Biochemist: The target is a bacterial polymerase nucleotidyl transferase domain-containing protein: MADKLLPYLRALVEQFHPEQVILFGSYAYGEPDEHSDVDLLVVKPVQESRLKDKIAIRAAWWPILLSGSPLSFDLLLANPKEHARRSLAGSAYYKEITEKGLRLV

The starting design is a 66-residue minibinder: SEIERLARELMELYRQYQEGREELDRLDAQGDDSEANQRRIARLELRMLRIWDRMEATAHRLAAAQ

Structure prediction before any mutation:
């Protein structure tokens, strides 16, 4: 799994310079299979909208899809102020991400 | 062949995705902040995310067929 994830992380870091990338869900603290989504929380300034930022990240990942080792992702984006607020006063879901997730960046 | 069909599908989906990105850039460059335009942009963004979901699914099927 780490070998397949590294190209995606490299592209994300090199092109978008996120403050944090947190792996959560089954790949972090569950039992993933080959069909499980990789759940990532990306903490970075939101440029225009979360949807447009997700679109840009996915476009950067296109060459990796062509490589024959695709992963499927479920992306959450938060700007740093939002991340700080939700880590302290957010939902149980968000606190689980920050407490049990694996910080990759 | 199934591999050729899946590869063509993936390339067509990518073409649609890139066309959507170009349209988003045009809409943003116009600077139209109206509610109607914001809704148009949001709908296009959601459509593009659905295209990406299909691209991922197609890519997985292509990898499995090889």
């Amino acid at each position: 799994m780490a070998d397949k994830l590294l190209p995606y992380l490299r592209a994300l870091v090199e092109q978008f310079h996120p403050e944090q990338v947190i792996l959560f869900g089954s790949y972090a603290y569950g039992e993933p299979d080959e069909h499980s989504d990789v759940d990532l929380l990306v903490v970075k300034p939101v440029q225009e909208s979360r949807l447009k930022d997700k679109i840009a990240i996915r476009a950067a990942w296109w060459p990796i899809l062509l490589s024959g080792s695709p992963l499927s992702f479920d992306l959450l984006l938060a700007n740093p102020k939002e991340h700080a607020r939700r880590s302290l006063a957010g939902s149980a879901y968000y606190k689980e991400i920050t407490e049990k997730g694996l910080r990759l960046v | 062949s199934e591999i050729e069909r899946l590869a063509r599908e993936l390339m067509e989906l990518y073409r649609q995705y890139q066309e959507g990105r170009e349209e988003l850039d045009r809409l943003d460059a116009q600077g139209d902040d109206s509610e109607a335009n914001q809704r148009r942009i949001a709908r296009l963004e959601l459509r593009m995310l659905r295209i990406w979901d299909r691209m991922e699914a197609t890519a997985h099927r292509l990898a499995a067929a090889q």

Where do they meet?

Structural biologist: Two binder helices lie against a mostly helical site. The target offers hydrophobic Leu51, Ile55, Ala59, Trp61, Trp62 and Leu65, bordered by charged Glu48, Lys52, Lys54 and Arg58, with Pro70, Leu71 and Ser72 at one end. Every structure and binding change here is a computational prediction, not a measurement.

Biochemist: What's the predicted verdict on E56I?

Structural biologist: Unfavorable: weaker computed binding. The binder's Glu56, on helix 2, rests against the target's Ser72, and with isoleucine the model finds no reliable pose. A branched, nonpolar side chain may suit this polar spot poorly. The starting sequence remains the working design.

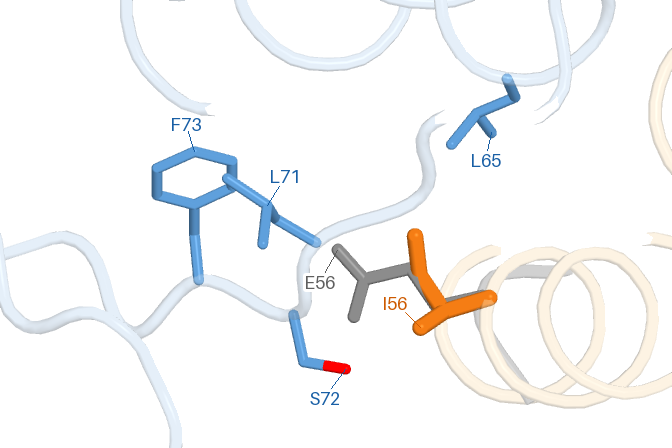
E56I near the target's Leu65, Leu71, Ser72 and Phe73, with the old side chain gray, the new one orange and target residues blue. Only one of the repeated predictions is pictured each time, with dashes for its possible hydrogen bonds; the description keeps to bonds found in a majority of the models.

Biochemist: Does Q18K reduce the modelled affinity?

Structural biologist: Yes, it seems to decrease. The binder's Gln18, on helix 1, only grazes the target's Ala59, and lysine makes no lasting contact. Added positive charge may be unwelcome near a site already rich in it. Gln18 stays.

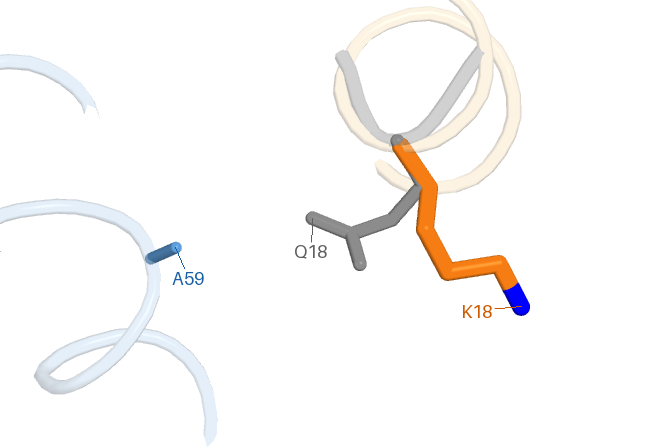
Q18K beside the target's Ala59.

Biochemist: Assess whether Y17Q/E56T damages predicted binding.

Structural biologist: It does; modelled binding suffers badly. The binder's Tyr17 lies on the target's Ile55 and Ala59 and hydrogen-bonds to the Ile55 backbone. With that ring and the binder's Glu56 both replaced, no convincing pose emerges. This candidate can't divide the blame, and neither mutation is kept.

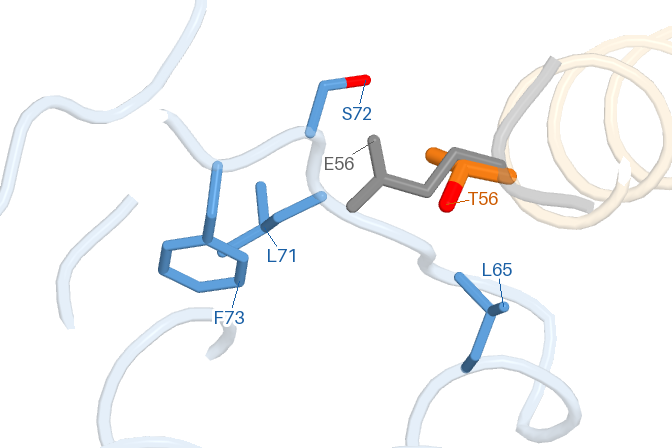
E56T near the target's Leu65, Leu71, Ser72 and Phe73.

Biochemist: Should I prioritize A63M when choosing binders to make?

Structural biologist: No, predicted binding falls sharply. The binder's Ala63, near the end of helix 2, sits against the target's Pro70. Methionine leaves the pose uncertain, perhaps because only a small side chain fits so close to that loop.

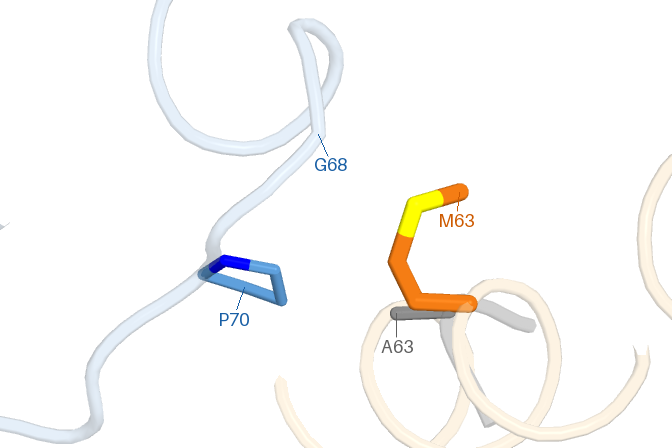
A63M by the target's Gly68 and Pro70.

Biochemist: Tighter or looser in the model after L24H?

Structural biologist: Much looser, by the prediction. The binder's Leu24 just brushes the target's Lys52 and Ile55, yet histidine gives no dependable pose. Such light contact doesn't explain the loss; leucine might also help hold the binder's helices together.

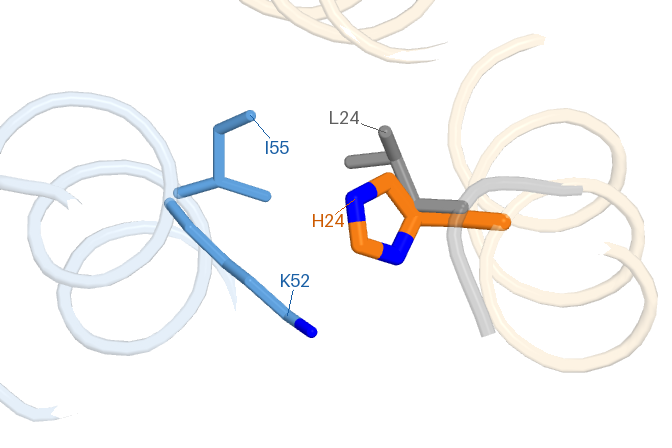
L24H near the target's Lys52 and Ile55.

Biochemist: Assume L49F is introduced. Is binding predicted to drop?

Structural biologist: No, it's predicted to stay level. The binder's Leu49 packs against the target's Leu51, Ile55 and Arg58. Phenylalanine keeps those and reaches Lys54, so there seems to be room for a ring but no reward. The working design is unchanged.

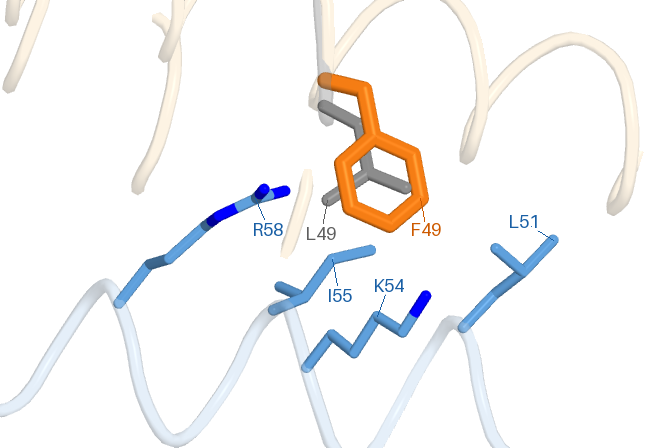
L49F among the target's Leu51, Lys54, Ile55 and Arg58.

Biochemist: What's the computed verdict on Y17F?

Structural biologist: Very favorable: much stronger predicted binding. The binder's ring still covers the target's Ile55 and Ala59, though the backbone hydrogen bond goes with the hydroxyl. Plausibly, a wholly nonpolar ring settles better on this patch.

Other contacts shift too. The binder's Glu56 gains a salt bridge to the target's Arg58, its Trp52 reaches the target's Trp62, and its Leu49 trades the target's Arg58 for Lys54. The binder's Asp25 loses its salt bridge to the target's Lys52, and its Glu45 loses a hydrogen bond to the target's Ser49. Y17F enters the working design.

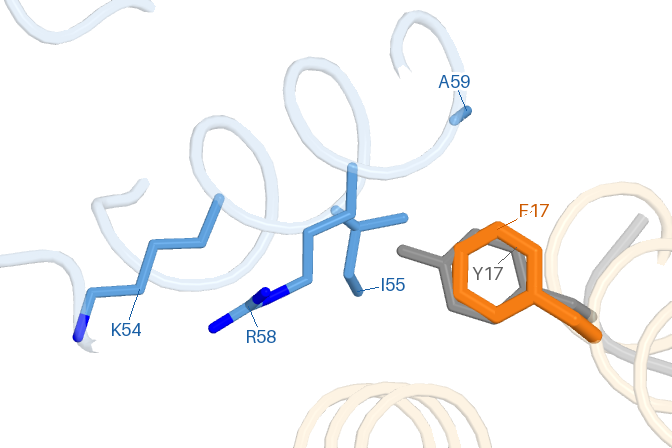
Y17F with the target's Lys54, Ile55, Arg58 and Ala59.

Biochemist: Does Y14L lower the predicted affinity?

Structural biologist: No, it looks steady in the model. At binder position 14, leucine leans on the target's Trp62 as tyrosine does. Nearby gains and losses may cancel: the binder's Leu10 and Met11 leave that tryptophan, with Leu10 moving to the target's Leu66, while the binder's Phe17 swaps the target's Ile55 for Arg58. Tyr14 stays.

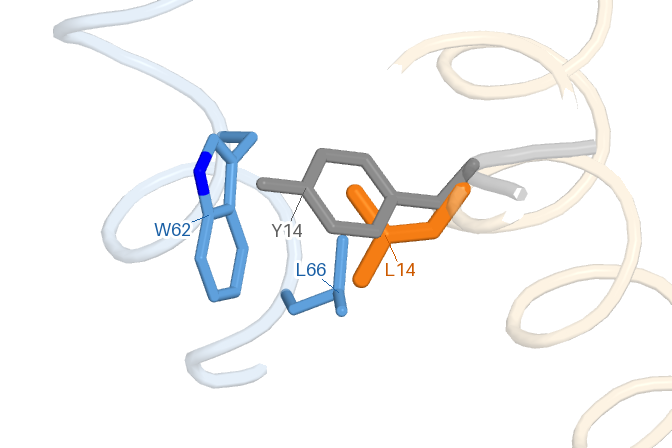
Y14L near the target's Trp62 and Leu66.

Biochemist: Assess whether E45D/E56K harms modelled binding.

Structural biologist: It does, severely, and the prediction has no trustworthy pose. The binder's Glu45 lies along the target's Leu51, Lys52 and Ile55, and aspartate has less reach. Lysine at binder position 56 would replace the salt bridge to the target's Arg58 with like charges. Either could matter, and both are dropped.

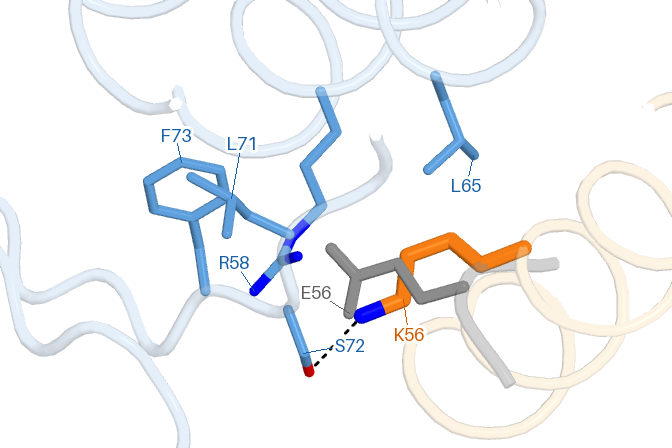
E56K near the target's Arg58, Leu65, Leu71, Ser72 and Phe73.

Biochemist: Does L10M/E45K deserve priority?

Structural biologist: No, computed binding falls steeply. The binder's Leu10 touches the target's Trp62, and its Glu45 lies beside the target's Lys52; the double mutant has no well-defined pose. Repulsion between lysines is a reasonable guess, but the methionine may contribute. Neither is kept.

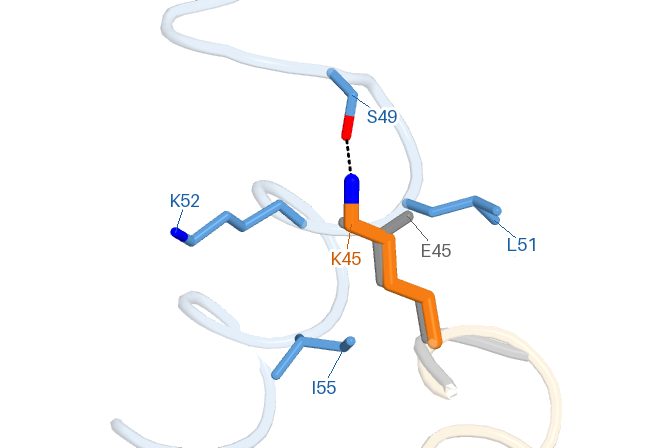
E45K near the target's Ser49, Leu51, Lys52 and Ile55.

Biochemist: Is the prediction tighter or looser after F17Q?

Structural biologist: Far looser in the model. The binder's Phe17 covers the target's Ile55 and Ala59, whereas glutamine yields no credible pose. A flexible amide is probably a poor substitute on that hydrophobic surface. Phe17 stays.

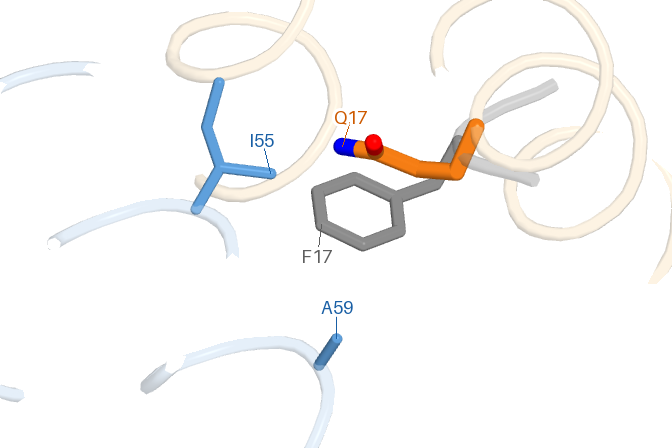
F17Q by the target's Ile55 and Ala59.

Biochemist: Suppose Y14H goes in. Is binding expected to drop?

Structural biologist: No, it's predicted to rise. The binder's histidine packs against the target's Trp62, just as tyrosine does. A smaller polar ring may fit there more comfortably, but the contacts don't reveal why. His14 joins Phe17 in the working design.

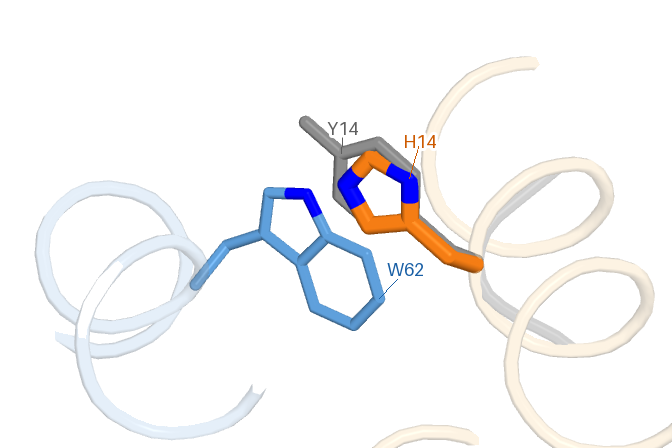
Y14H beside the target's Trp62.

Biochemist: What's the model's verdict on A59R?

Structural biologist: Strongly unfavorable: much weaker predicted binding. The binder's Ala59 nestles against the target's Leu65 and Pro70, and with arginine the pose becomes unreliable. A long, charged side chain likely can't fit that close, nonpolar space. Alanine stays.

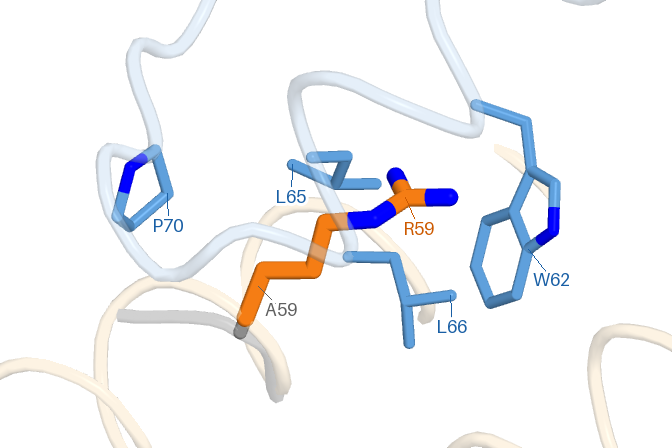
A59R laid onto the earlier design's pose, with the target's Trp62, Leu65, Leu66 and Pro70.

Biochemist: Does D28E/M48I reduce the computed affinity?

Structural biologist: No, it seems to increase. The binder's Glu28 keeps aspartate's salt bridge to the target's Lys52 and now packs against that lysine too, though it remains near the target's like-charged Glu48. The binder's Ile48 contacts the target's Ile55, as methionine does.

Around the target's Lys52, the binder's Leu24 gains packing and its Asp25 regains a salt bridge, while its Glu45 loses contact. Better enclosure of that lysine may help, but neither mutation can be credited alone. Both enter the working design.

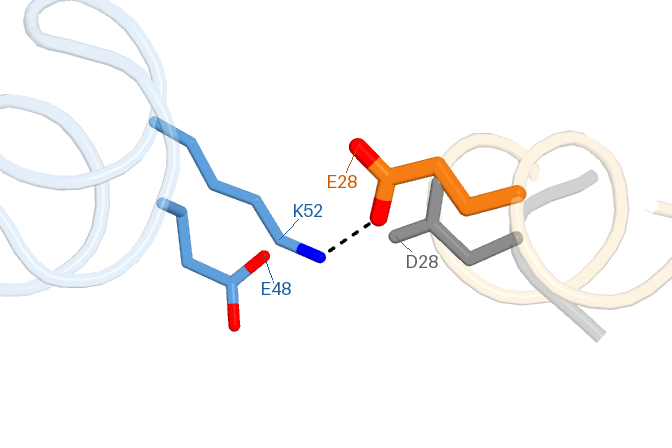
D28E with the target's Glu48 and Lys52.

Biochemist: Assess whether E28Q damages binding in the model.

Structural biologist: It doesn't; predicted binding is stable. The binder's Gln28 still packs on the target's Lys52, with a hydrogen bond replacing the salt bridge. Shedding the repulsion from the target's Glu48 may offset that trade. Glu28 stays.

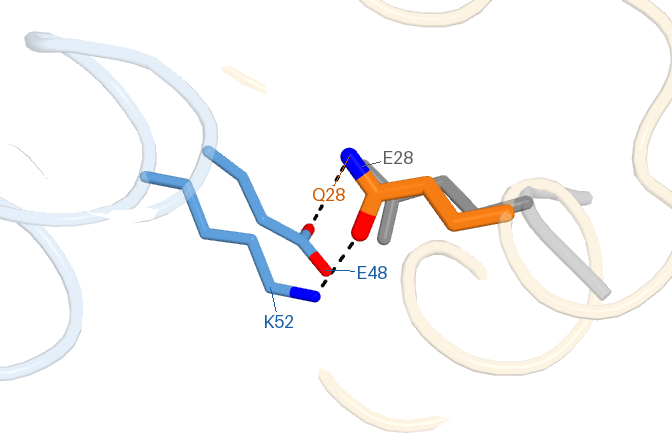
E28Q near the target's Glu48 and Lys52.

Biochemist: Should I put F17L high on my list?

Structural biologist: No, predicted binding falls a long way. Replacing the binder's ring over the target's Ile55 and Ala59 with leucine leaves no convincing pose. Since glutamine also fares badly and tyrosine holds a pose, this spot seems to need an aromatic ring's size and shape, beyond mere hydrophobicity.

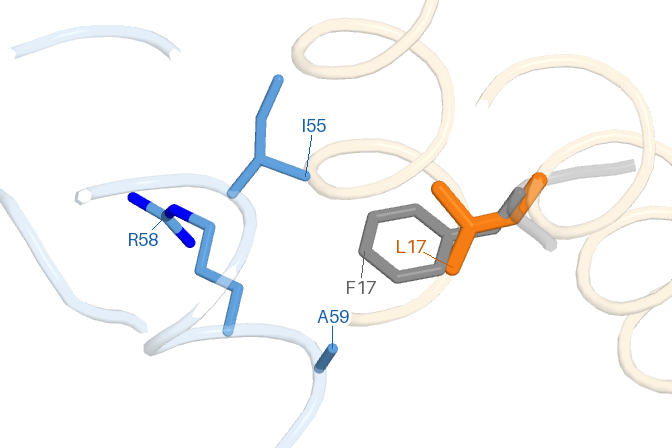
F17L near the target's Ile55, Arg58 and Ala59.

Biochemist: Tighter or looser modelled binding after L46M?

Structural biologist: Neither, really, as computed. The binder's Leu46 packs against the target's Leu51, while methionine only skims it. That contact probably contributes little, and Leu46 stays.

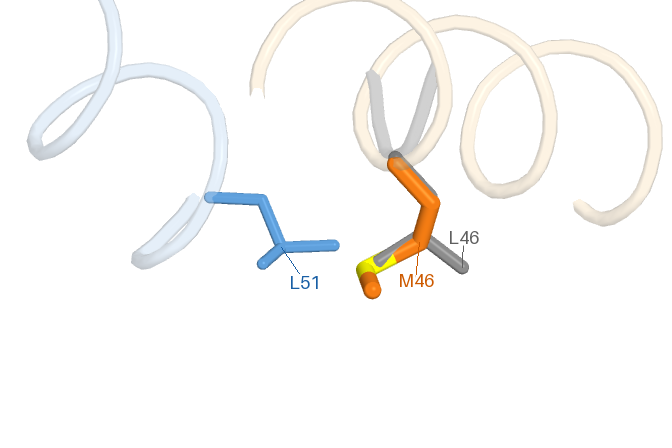
L46M beside the target's Leu51.

Biochemist: Assume H14Y/R21I is introduced. Is binding predicted to drop?

Structural biologist: Yes, it's predicted to drop sharply, and the pose shifts. The binder's Arg21 lies across the target's Ile55 and Ala59, but isoleucine merely grazes the target's Lys52. The binder's Tyr14 and Met11 lose their hold on the target's Trp62, and its Phe17 leaves the target's Ala59. New contacts from the binder's Ile48 and Trp52 apparently don't compensate.

Tyr14 reaches that tryptophan in earlier designs, so I suspect the loss of arginine's long side chain, though this candidate doesn't isolate it. Neither mutation is kept.

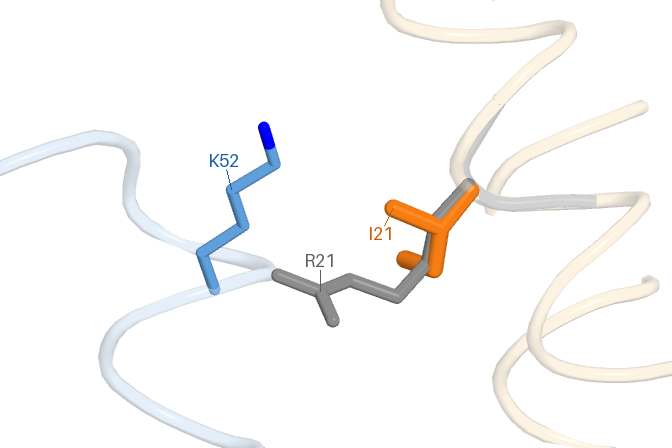
R21I near the target's Lys52, with the old binder laid onto the new pose.

Biochemist: What's the predicted verdict on E45M?

Structural biologist: Indifferent: no real change in computed binding. At binder position 45, methionine gives up glutamate's hydrogen bond to the target's Ser49, keeps contact with Leu51 and Ile55, and adds Lys52. The binder's Leu49 slips off the target's Leu51. The negative charge here seems dispensable, but Glu45 stays.

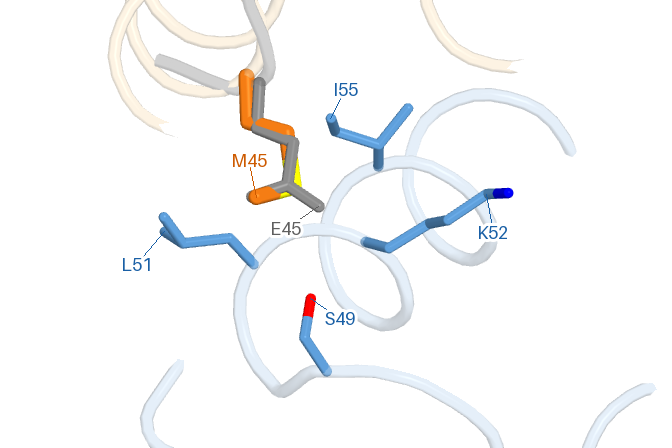
E45M among the target's Ser49, Leu51, Lys52 and Ile55.

Biochemist: Which design comes out best overall?

Structural biologist: The one carrying Y14H/Y17F/D28E/M48I, with a confidently modelled interface and far stronger predicted binding than the start: SEIERLARELMELHRQFQEGREELDRLEAQGDDSEANQRRIARLELRILRIWDRMEATAHRLAAAQ

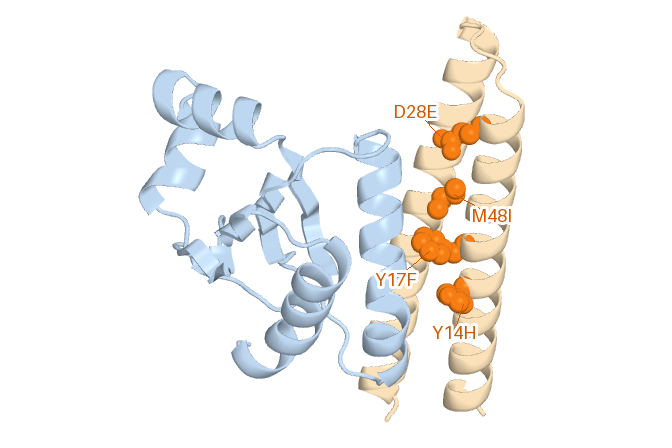
The whole final complex, with the target pale blue, the binder pale orange and side chains that differ from the start as orange spheres.

Biochemist: So what does this target want from a binder?

Structural biologist: The predictions favor a hydrophobic center with charged or polar edges. Over the target's Ile55 and Ala59, they prefer phenylalanine at binder position 17, flanked by Arg21. Around the target's Trp62, they favor histidine at binder position 14, alongside the binder's Leu10, Met11, Trp52 and Met55, although the last two are never varied. The binder's Ile48 and Leu49 add packing on the target's Ile55.

At the edges, they favor keeping the binder's Glu56 opposite the target's Arg58, and its Leu24, Asp25 and Glu28 around the target's Lys52. Near the target's Pro70, small alanines suit binder positions 59 and 63. The model tolerates Gln28, Met45, Met46 or Phe49 in the binder, without benefit.

What the predictions advise against is losing the ring at binder position 17, adding bulk at 59 or 63, or placing histidine at 24 or isoleucine at 56. Every candidate that introduces a lysine or arginine also fares worse, so added positive charge looks risky on this face.